The target was the polyketide cyclase / dehydrase and lipid transport protein from Streptomyces.

Target sequence: MKAQVTIASPKVCLPAIRMLLHGWEEGATAYTRYHLSDPKSTVGVRSVALTSYPTGQARRTFAAVEKSLKDCQSVVYKSMLGNSVHAKLSPENPLEPGDESLRVNMAFSWKGIENHTAYGLVRIGNVLAWFNFNDTFGSTLPKQEKAALMPVLPEILVAQQVNKVKAALEVLPTS

Starting minibinder sequence: MNEEIREFLLKELEELAEKLIKAFKEERPEEYLRILKEIFRILNEYREYFTEEDLDDILIVVFGRTFE

All structures, and every judgment of stronger, weaker or unchanged binding, were computed rather than measured.

## Mutant 1

The binder mutations Phe24Met + Glu27Ala + Leu59Met were expected to reduce affinity greatly relative to the starting parent sequence. In helix 1, Met24 kept the phenylalanine's contacts with target Leu81 and Trp110 but lost Asn83. In the following loop, Ala27 could not form the salt bridge to target Lys111. Met59 in helix 3 retained the leucine's partners, while backbone hydrogen bonds from the binder's C-terminus to target Tyr77, Met80 and Asn83 disappeared.

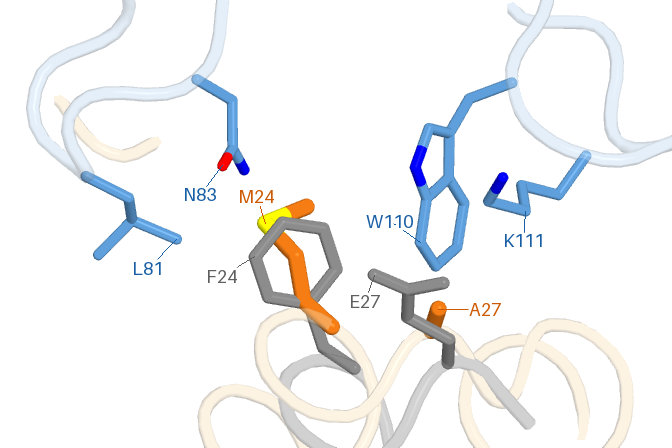
Phe24Met and Glu27Ala, with old side chains in gray, new ones in orange, and target Leu81, Asn83, Trp110 and Lys111 in blue. Only one of the repeated predictions is pictured each time, with dashes for its possible hydrogen bonds; the description keeps to bonds found in a majority of the models.

## Mutant 2

Reduced affinity was also expected for Phe24Tyr + Asn44Leu + Leu59Asn. Tyr24 kept the aromatic packing and added a hydrogen bond to target Asn83. In helix 2, Leu44 exchanged a hydrogen bond to the target's Ser41 backbone for contact with Thr42, while Asn59 replaced packing against target His35 with a hydrogen bond. The new polar interactions apparently did not offset the losses.

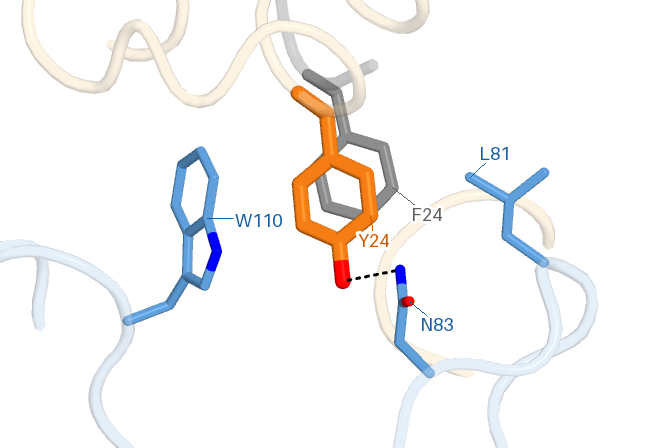
Phe24Tyr beside target Leu81, Asn83 and Trp110.

## Mutant 3

Asn44Lys + Glu52Asp + Leu59Tyr was expected to enhance affinity, and this mutant became the parent sequence. Lys44 preserved the hydrogen bond to the target's Ser41 backbone. In helix 3, the shorter Asp52 still met target Tyr34 and bonded to the His35 backbone, and now packed against His35 too. Tyr59 placed a ring against target His35 and Val45, perhaps filling that space better than leucine, although no single mutation could be credited.

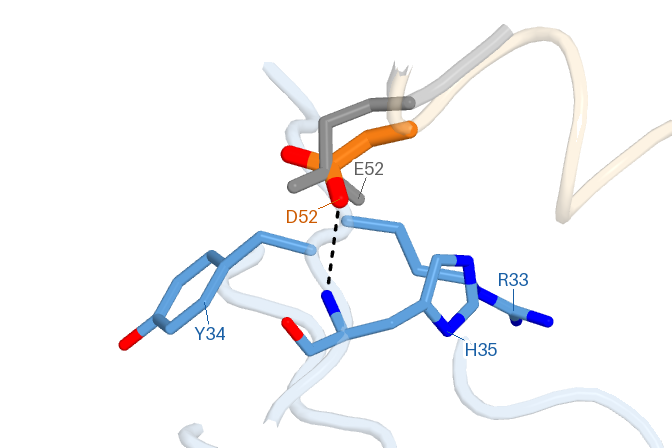
Glu52Asp with target Arg33, Tyr34 and His35.

## Mutant 4

Introducing Leu33Ile + Asp52Tyr + Arg65Met was expected to reduce affinity. Ile33 in helix 2 and Met65 in helix 3, both at previously marginal positions, rested against target Ile113 and Trp110, respectively. Tyr52 stayed against target Tyr34 and His35 but lacked the aspartate's hydrogen bond to the His35 backbone, a loss that may have outweighed the added hydrophobic contact.

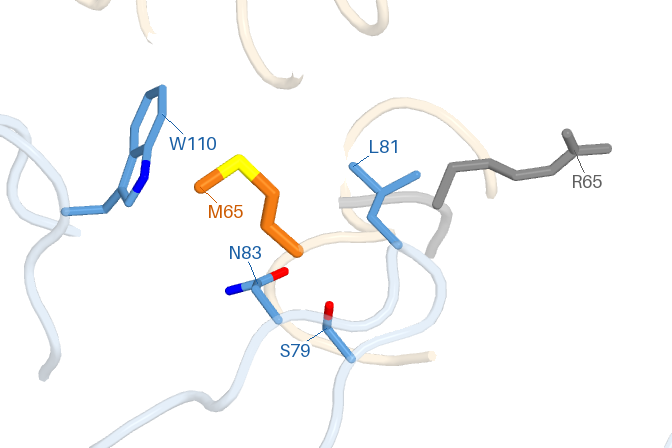
Arg65Met near target Ser79, Leu81, Asn83 and Trp110, with the old binder superimposed on the new pose.

## Mutant 5

For Ala23Ser + Glu27Lys + Pro29Lys, a large reduction in affinity was expected. The mutant could not be placed reliably on the target, so its contacts were unknown. In the parent sequence, Ala23 grazed target Trp110, Glu27 paired with target Lys111, and Pro29 in helix 2 lay against target Trp110, Lys111 and Ile113. The new lysines plausibly introduced charge repulsion there.

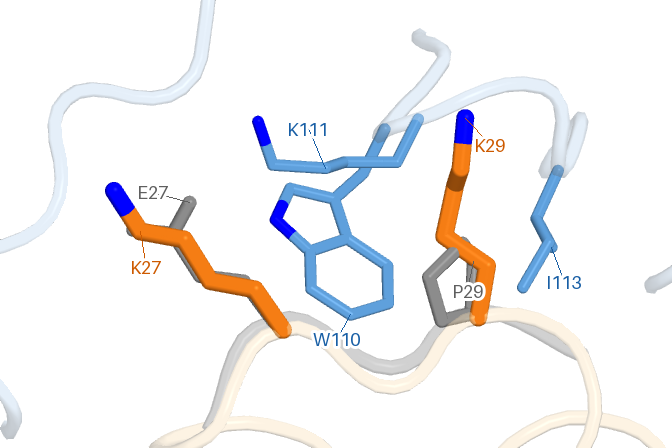
Pro29Lys and Glu27Lys overlaid on the earlier pose, near target Trp110, Lys111 and Ile113.

## Mutant 6

Glu27Tyr + Leu55Asn + Glu68Arg was expected to reduce affinity sharply. Tyr27 still touched target Lys111 but offered no opposite charge, and Asn55 put a polar group where leucine had met target His35. Binder Asp52 and Tyr59 also stopped packing against that histidine, and binder Phe63 left target Val45. New hydrogen bonds, including those from the terminal Arg68 to the backbones of target Leu21 and Met80, apparently could not compensate.

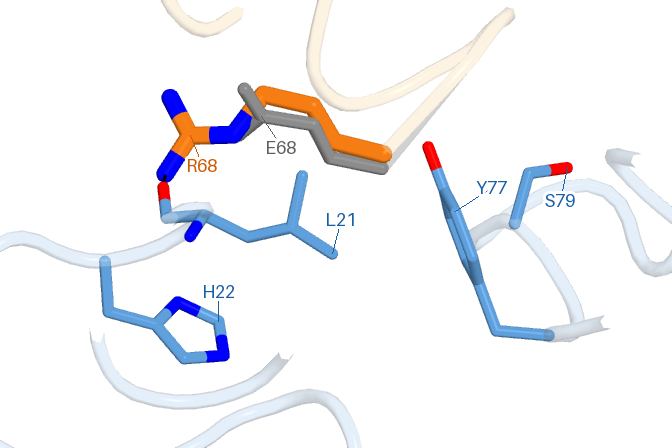
Glu68Arg with target Leu21, His22, Tyr77 and Ser79.

## Mutant 7

With Phe24Leu + Asp56Lys + Glu68Asp, affinity was expected to fall steeply. The smaller Leu24 reached target Trp110 but no longer Leu81 or Asn83. Charge reversal at position 56 in helix 3 removed a hydrogen bond to target His35, and binder Asp52 lost its packing nearby. Asp68 gained a backbone hydrogen bond with target Met80, seemingly too little to repair the interface.

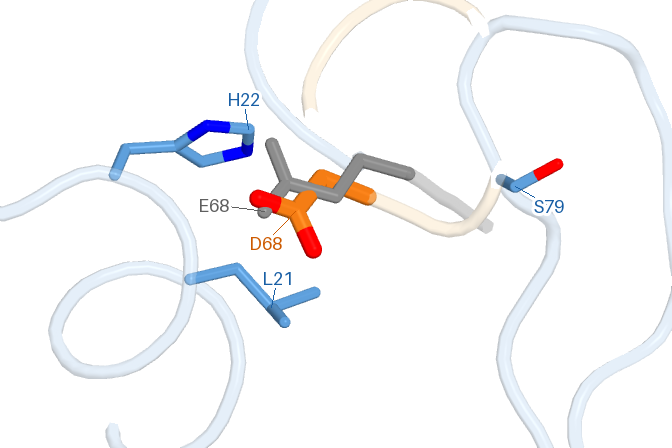
Glu68Asp beside target Leu21, His22 and Ser79.

## Mutant 8

Ile60Thr + Arg65Ala + Glu68Phe was expected to leave affinity about the same and was not retained. Positions 60 and 65 in helix 3 only skimmed the target before and after, which may explain their tolerance. Phe68 made firmer contact with target Leu21 than glutamate had and formed a backbone hydrogen bond with target Met80, without a net predicted benefit.

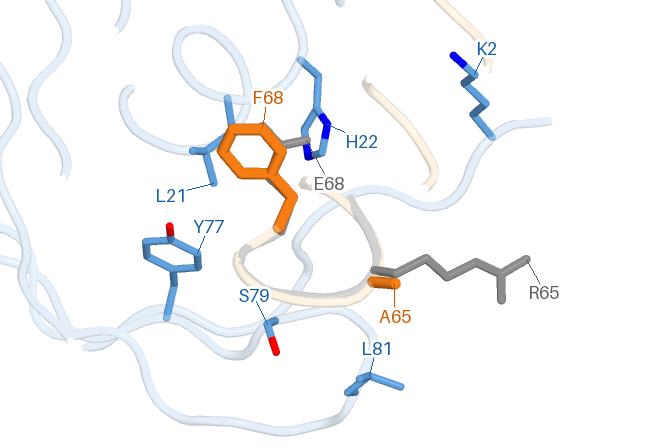
Glu68Phe and Arg65Ala among target Lys2, Leu21, His22, Tyr77, Ser79 and Leu81.

## Mutant 9

The combination Pro29Gly + Leu33Trp + Phe40Trp, all in helix 2, was expected to reduce affinity substantially. Lacking a side chain, Gly29 gave up most of the proline's contact with target Trp110, Lys111 and Ile113. Trp33 gained packing on target Ile113, Phe137, Gly138 and Leu141, and Trp40 kept the phenylalanine's partners. However, binder Leu36 and Lys37 lost contact with target Val43, suggesting that the bulky rings displaced their neighbors.

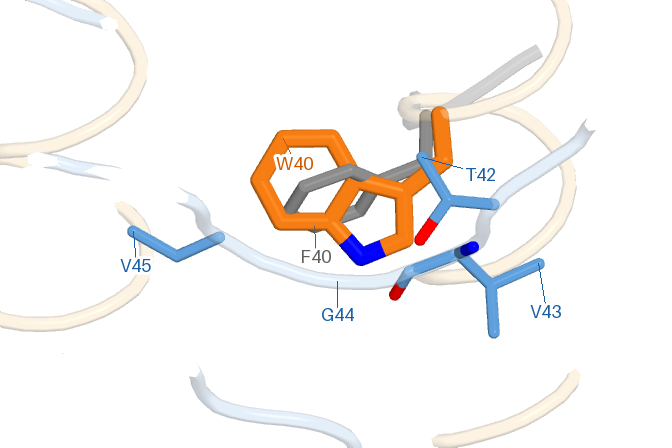
Phe40Trp with target Thr42, Val43, Gly44 and Val45.

## Mutant 10

Little change in affinity was expected from Ala23Thr + Lys37Arg + Gly64Ser, and the parent sequence was kept. Arg37 in helix 2 lay against target Val43 as lysine had, consistent with their similar aliphatic stems. Thr23 and Ser64, like the residues they replaced, only brushed target Trp110 and Met80, respectively.

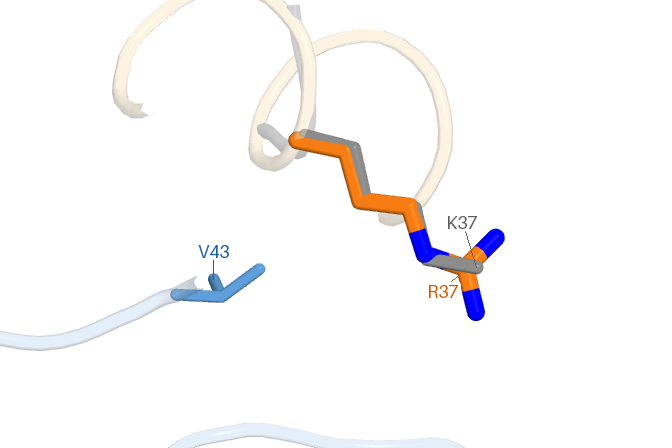
Lys37Arg beside target Val43.

## Mutant 11

Phe40Ser + Asp56Gln + Glu68Phe was expected to reduce affinity. Whereas Phe40 had covered the target strand from Val43 to Val45, the small Ser40 reached only Val43. Gln56 traded the hydrogen bond to target His35 for contact with Arg33. These losses probably mattered more than the hydrophobic packing Phe68 found against target Leu21, Met106 and Phe108.

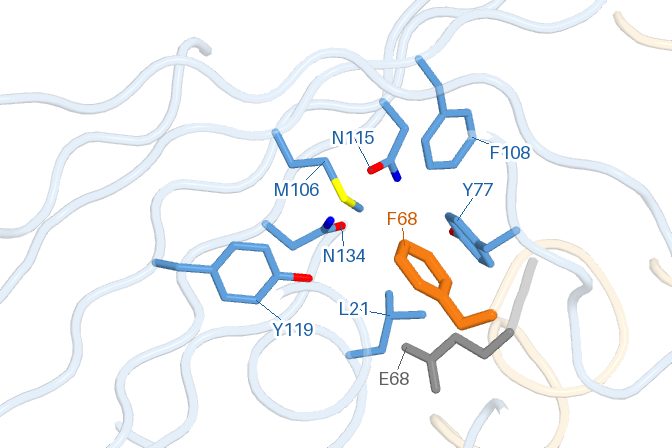
Glu68Phe among target residues including Leu21, Tyr77, Met106 and Phe108.

## Mutant 12

Together, Tyr32Ser + Lys44His + Asp52Phe were expected to reduce affinity severely. Ser32 in helix 2 scarcely reached target Trp110 and Ile113, which the tyrosine ring had covered. Phe52 kept contact with target Tyr34 but lost both packing and hydrogen bonding at His35. Either loss may have outweighed the gains of His44, which kept the bond to the target's Ser41 backbone and added one to that of Gly44.

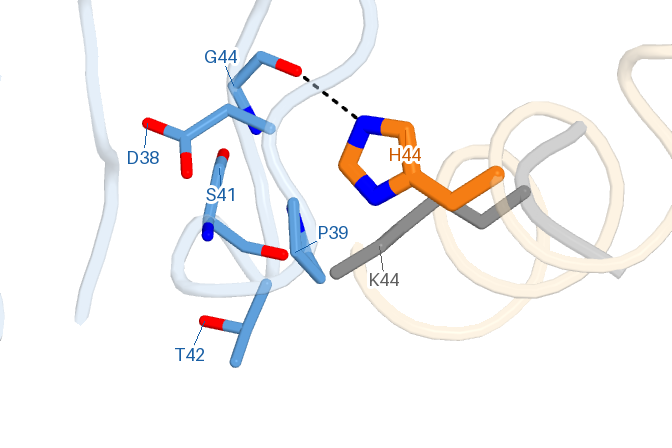
Lys44His with target Asp38, Pro39, Ser41, Thr42 and Gly44.

## Mutant 13

For Phe24His + Phe40Leu + Glu68Asp, the expectation was reduced affinity. His24 lost contact with target Asn83, Leu40 no longer extended to target Gly44 and Val45, and Asp68 made no persistent contact where glutamate had been marginal. The smaller replacements for phenylalanine probably covered the target less effectively.

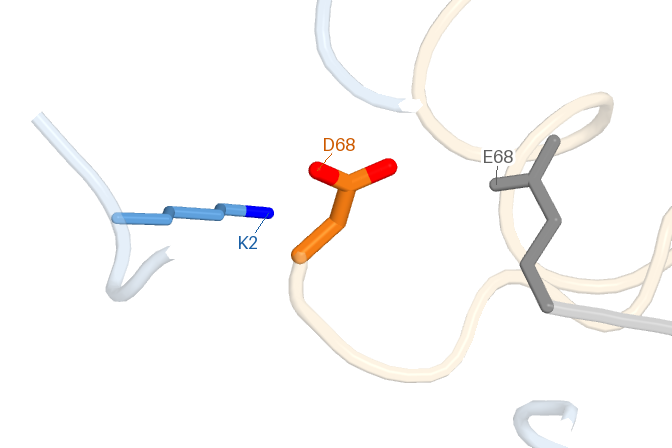
Glu68Asp and target Lys2, with the old binder superimposed on the new pose.

## Mutant 14

Ile21Leu + Lys25Ile + Tyr32Trp was expected to enhance affinity and became the new parent sequence. The larger ring of Trp32 kept target Trp110 and Ile113 and also reached Thr136. In helix 1, Leu21 gained a faint contact with target Leu81, while Ile25 lost one. Binder Phe24 left that leucine, but binder Arg65 and Thr66 gained backbone hydrogen bonds to target Leu81 and Ser79, respectively. Trp32 offered the most direct explanation, although it was not tested alone.

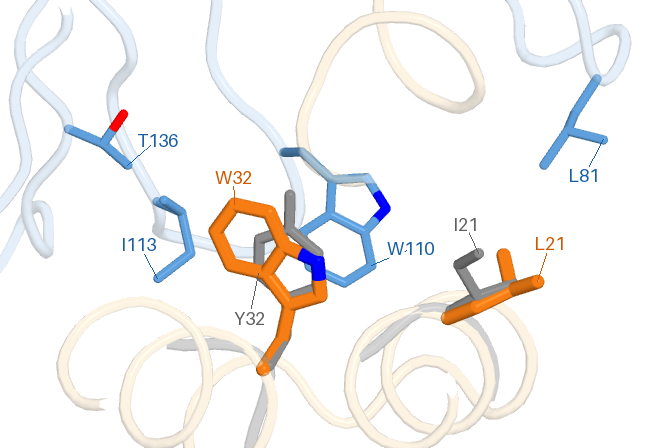
Tyr32Trp and Ile21Leu with target Leu81, Trp110, Ile113 and Thr136.

## Mutant 15

Leu33Phe + Asp52Arg + Phe67Val was expected to reduce affinity greatly, and no dependable binding pose emerged. In the parent sequence, Leu33 was peripheral, Asp52 bonded to the target's His35 backbone, and Phe67 at the end of helix 3 sat against target Phe108 and Trp110. Removing that ring or placing a long, positive side chain at 52 could have been disruptive, but the cause remained unresolved.

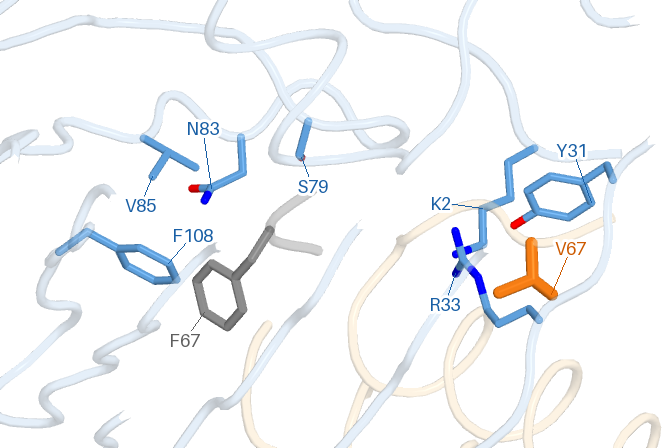
Phe67Val overlaid on the earlier pose, near target residues including Ser79, Asn83, Val85 and Phe108.

## Mutant 16

With Leu33Tyr + Ile60Lys + Glu68Gly, affinity was expected to stay much the same, so the parent sequence remained. Tyr33 turned glancing contacts into packing against target Ile113, Thr136 and Phe137 and bonded to the Thr136 backbone. Possibly offsetting this, binder Trp32 lost target Ile113, and Lys60 lost the isoleucine's contact with target Lys2. Gly68 formed a backbone hydrogen bond with target Met80, which required no side chain.

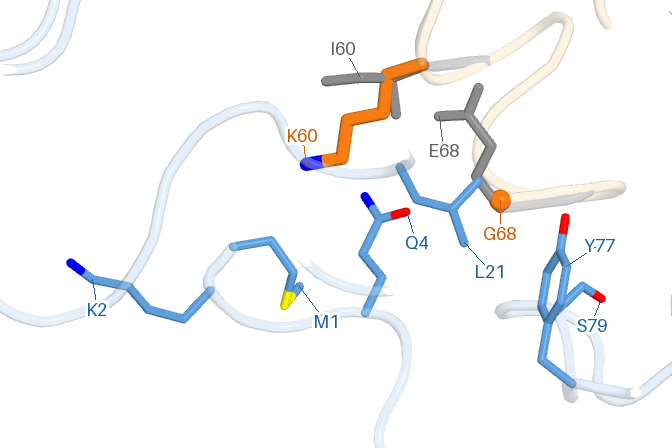
Glu68Gly and Ile60Lys with target Met1, Lys2, Gln4, Leu21, Tyr77 and Ser79.

## Mutant 17

Ala23Glu + Leu36Ile + Asp52His was expected to roughly preserve affinity and was not adopted. Position 23 stayed at the fringe of target Trp110, and Ile36 in helix 2 kept target Val43 but lost Thr136. Unlike tyrosine or phenylalanine, His52 maintained the hydrogen bond to the target's His35 backbone, which may explain why this ring was tolerated.

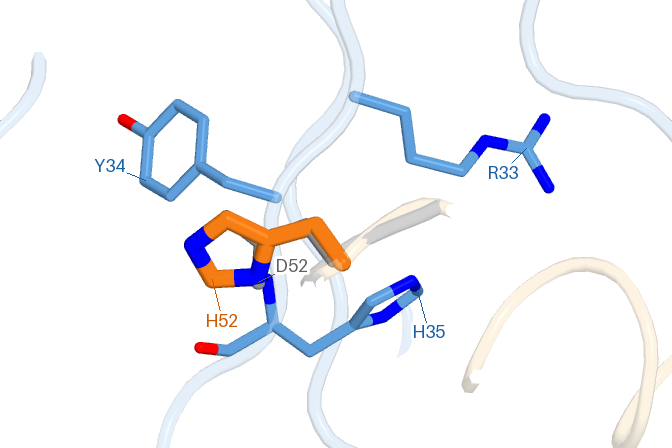
Asp52His beside target Arg33, Tyr34 and His35.

## Final design and predicted preferences

The best design was mutant 14, which carried Ile21Leu + Lys25Ile + Tyr32Trp + Asn44Lys + Glu52Asp + Leu59Tyr. Its interface was modelled with confidence, and the mutations together were expected to enhance affinity greatly over the starting design.

Final sequence: MNEEIREFLLKELEELAEKLLKAFIEERPEEWLRILKEIFRILKEYREYFTDEDLDDIYIVVFGRTFE

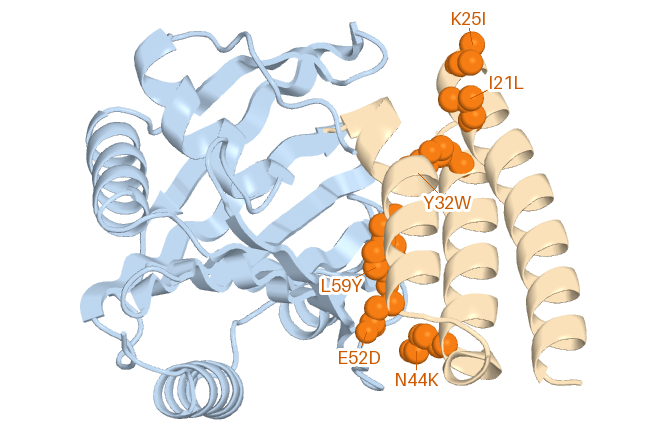
The final complex, with the target in pale blue, the binder in pale orange and the mutated side chains as orange spheres.

Because mutations always came in groups, preferences at individual positions were inferred. Around target Trp110, the predictions favored ring-bearing binder residues: Phe24, Pro29, Phe67 and a large aromatic at 32, preferably tryptophan, with acidic Glu27 facing target Lys111. Along the target strand from Val43 to Val45, they favored binder Phe40, supported by an aliphatic residue at 36, Tyr59 and Phe63. Around target His35, they favored binder Leu55 and hydrogen bonds from Asp56 and from aspartate or histidine at 52. Binder position 44 appeared to suit a donor, such as lysine, for the target's Ser41 backbone.

The predictions disfavored combinations that removed the acid at binder position 27, replaced Phe24, Pro29, Phe40 or Phe67, shrank residue 32, or broke the hydrogen bonds to target His35. Binder positions 23, 60, 64, 65 and 68 tolerated some substitutions, but extra contacts at 33 or 68 did not rescue predicted affinity once the central interactions were lost.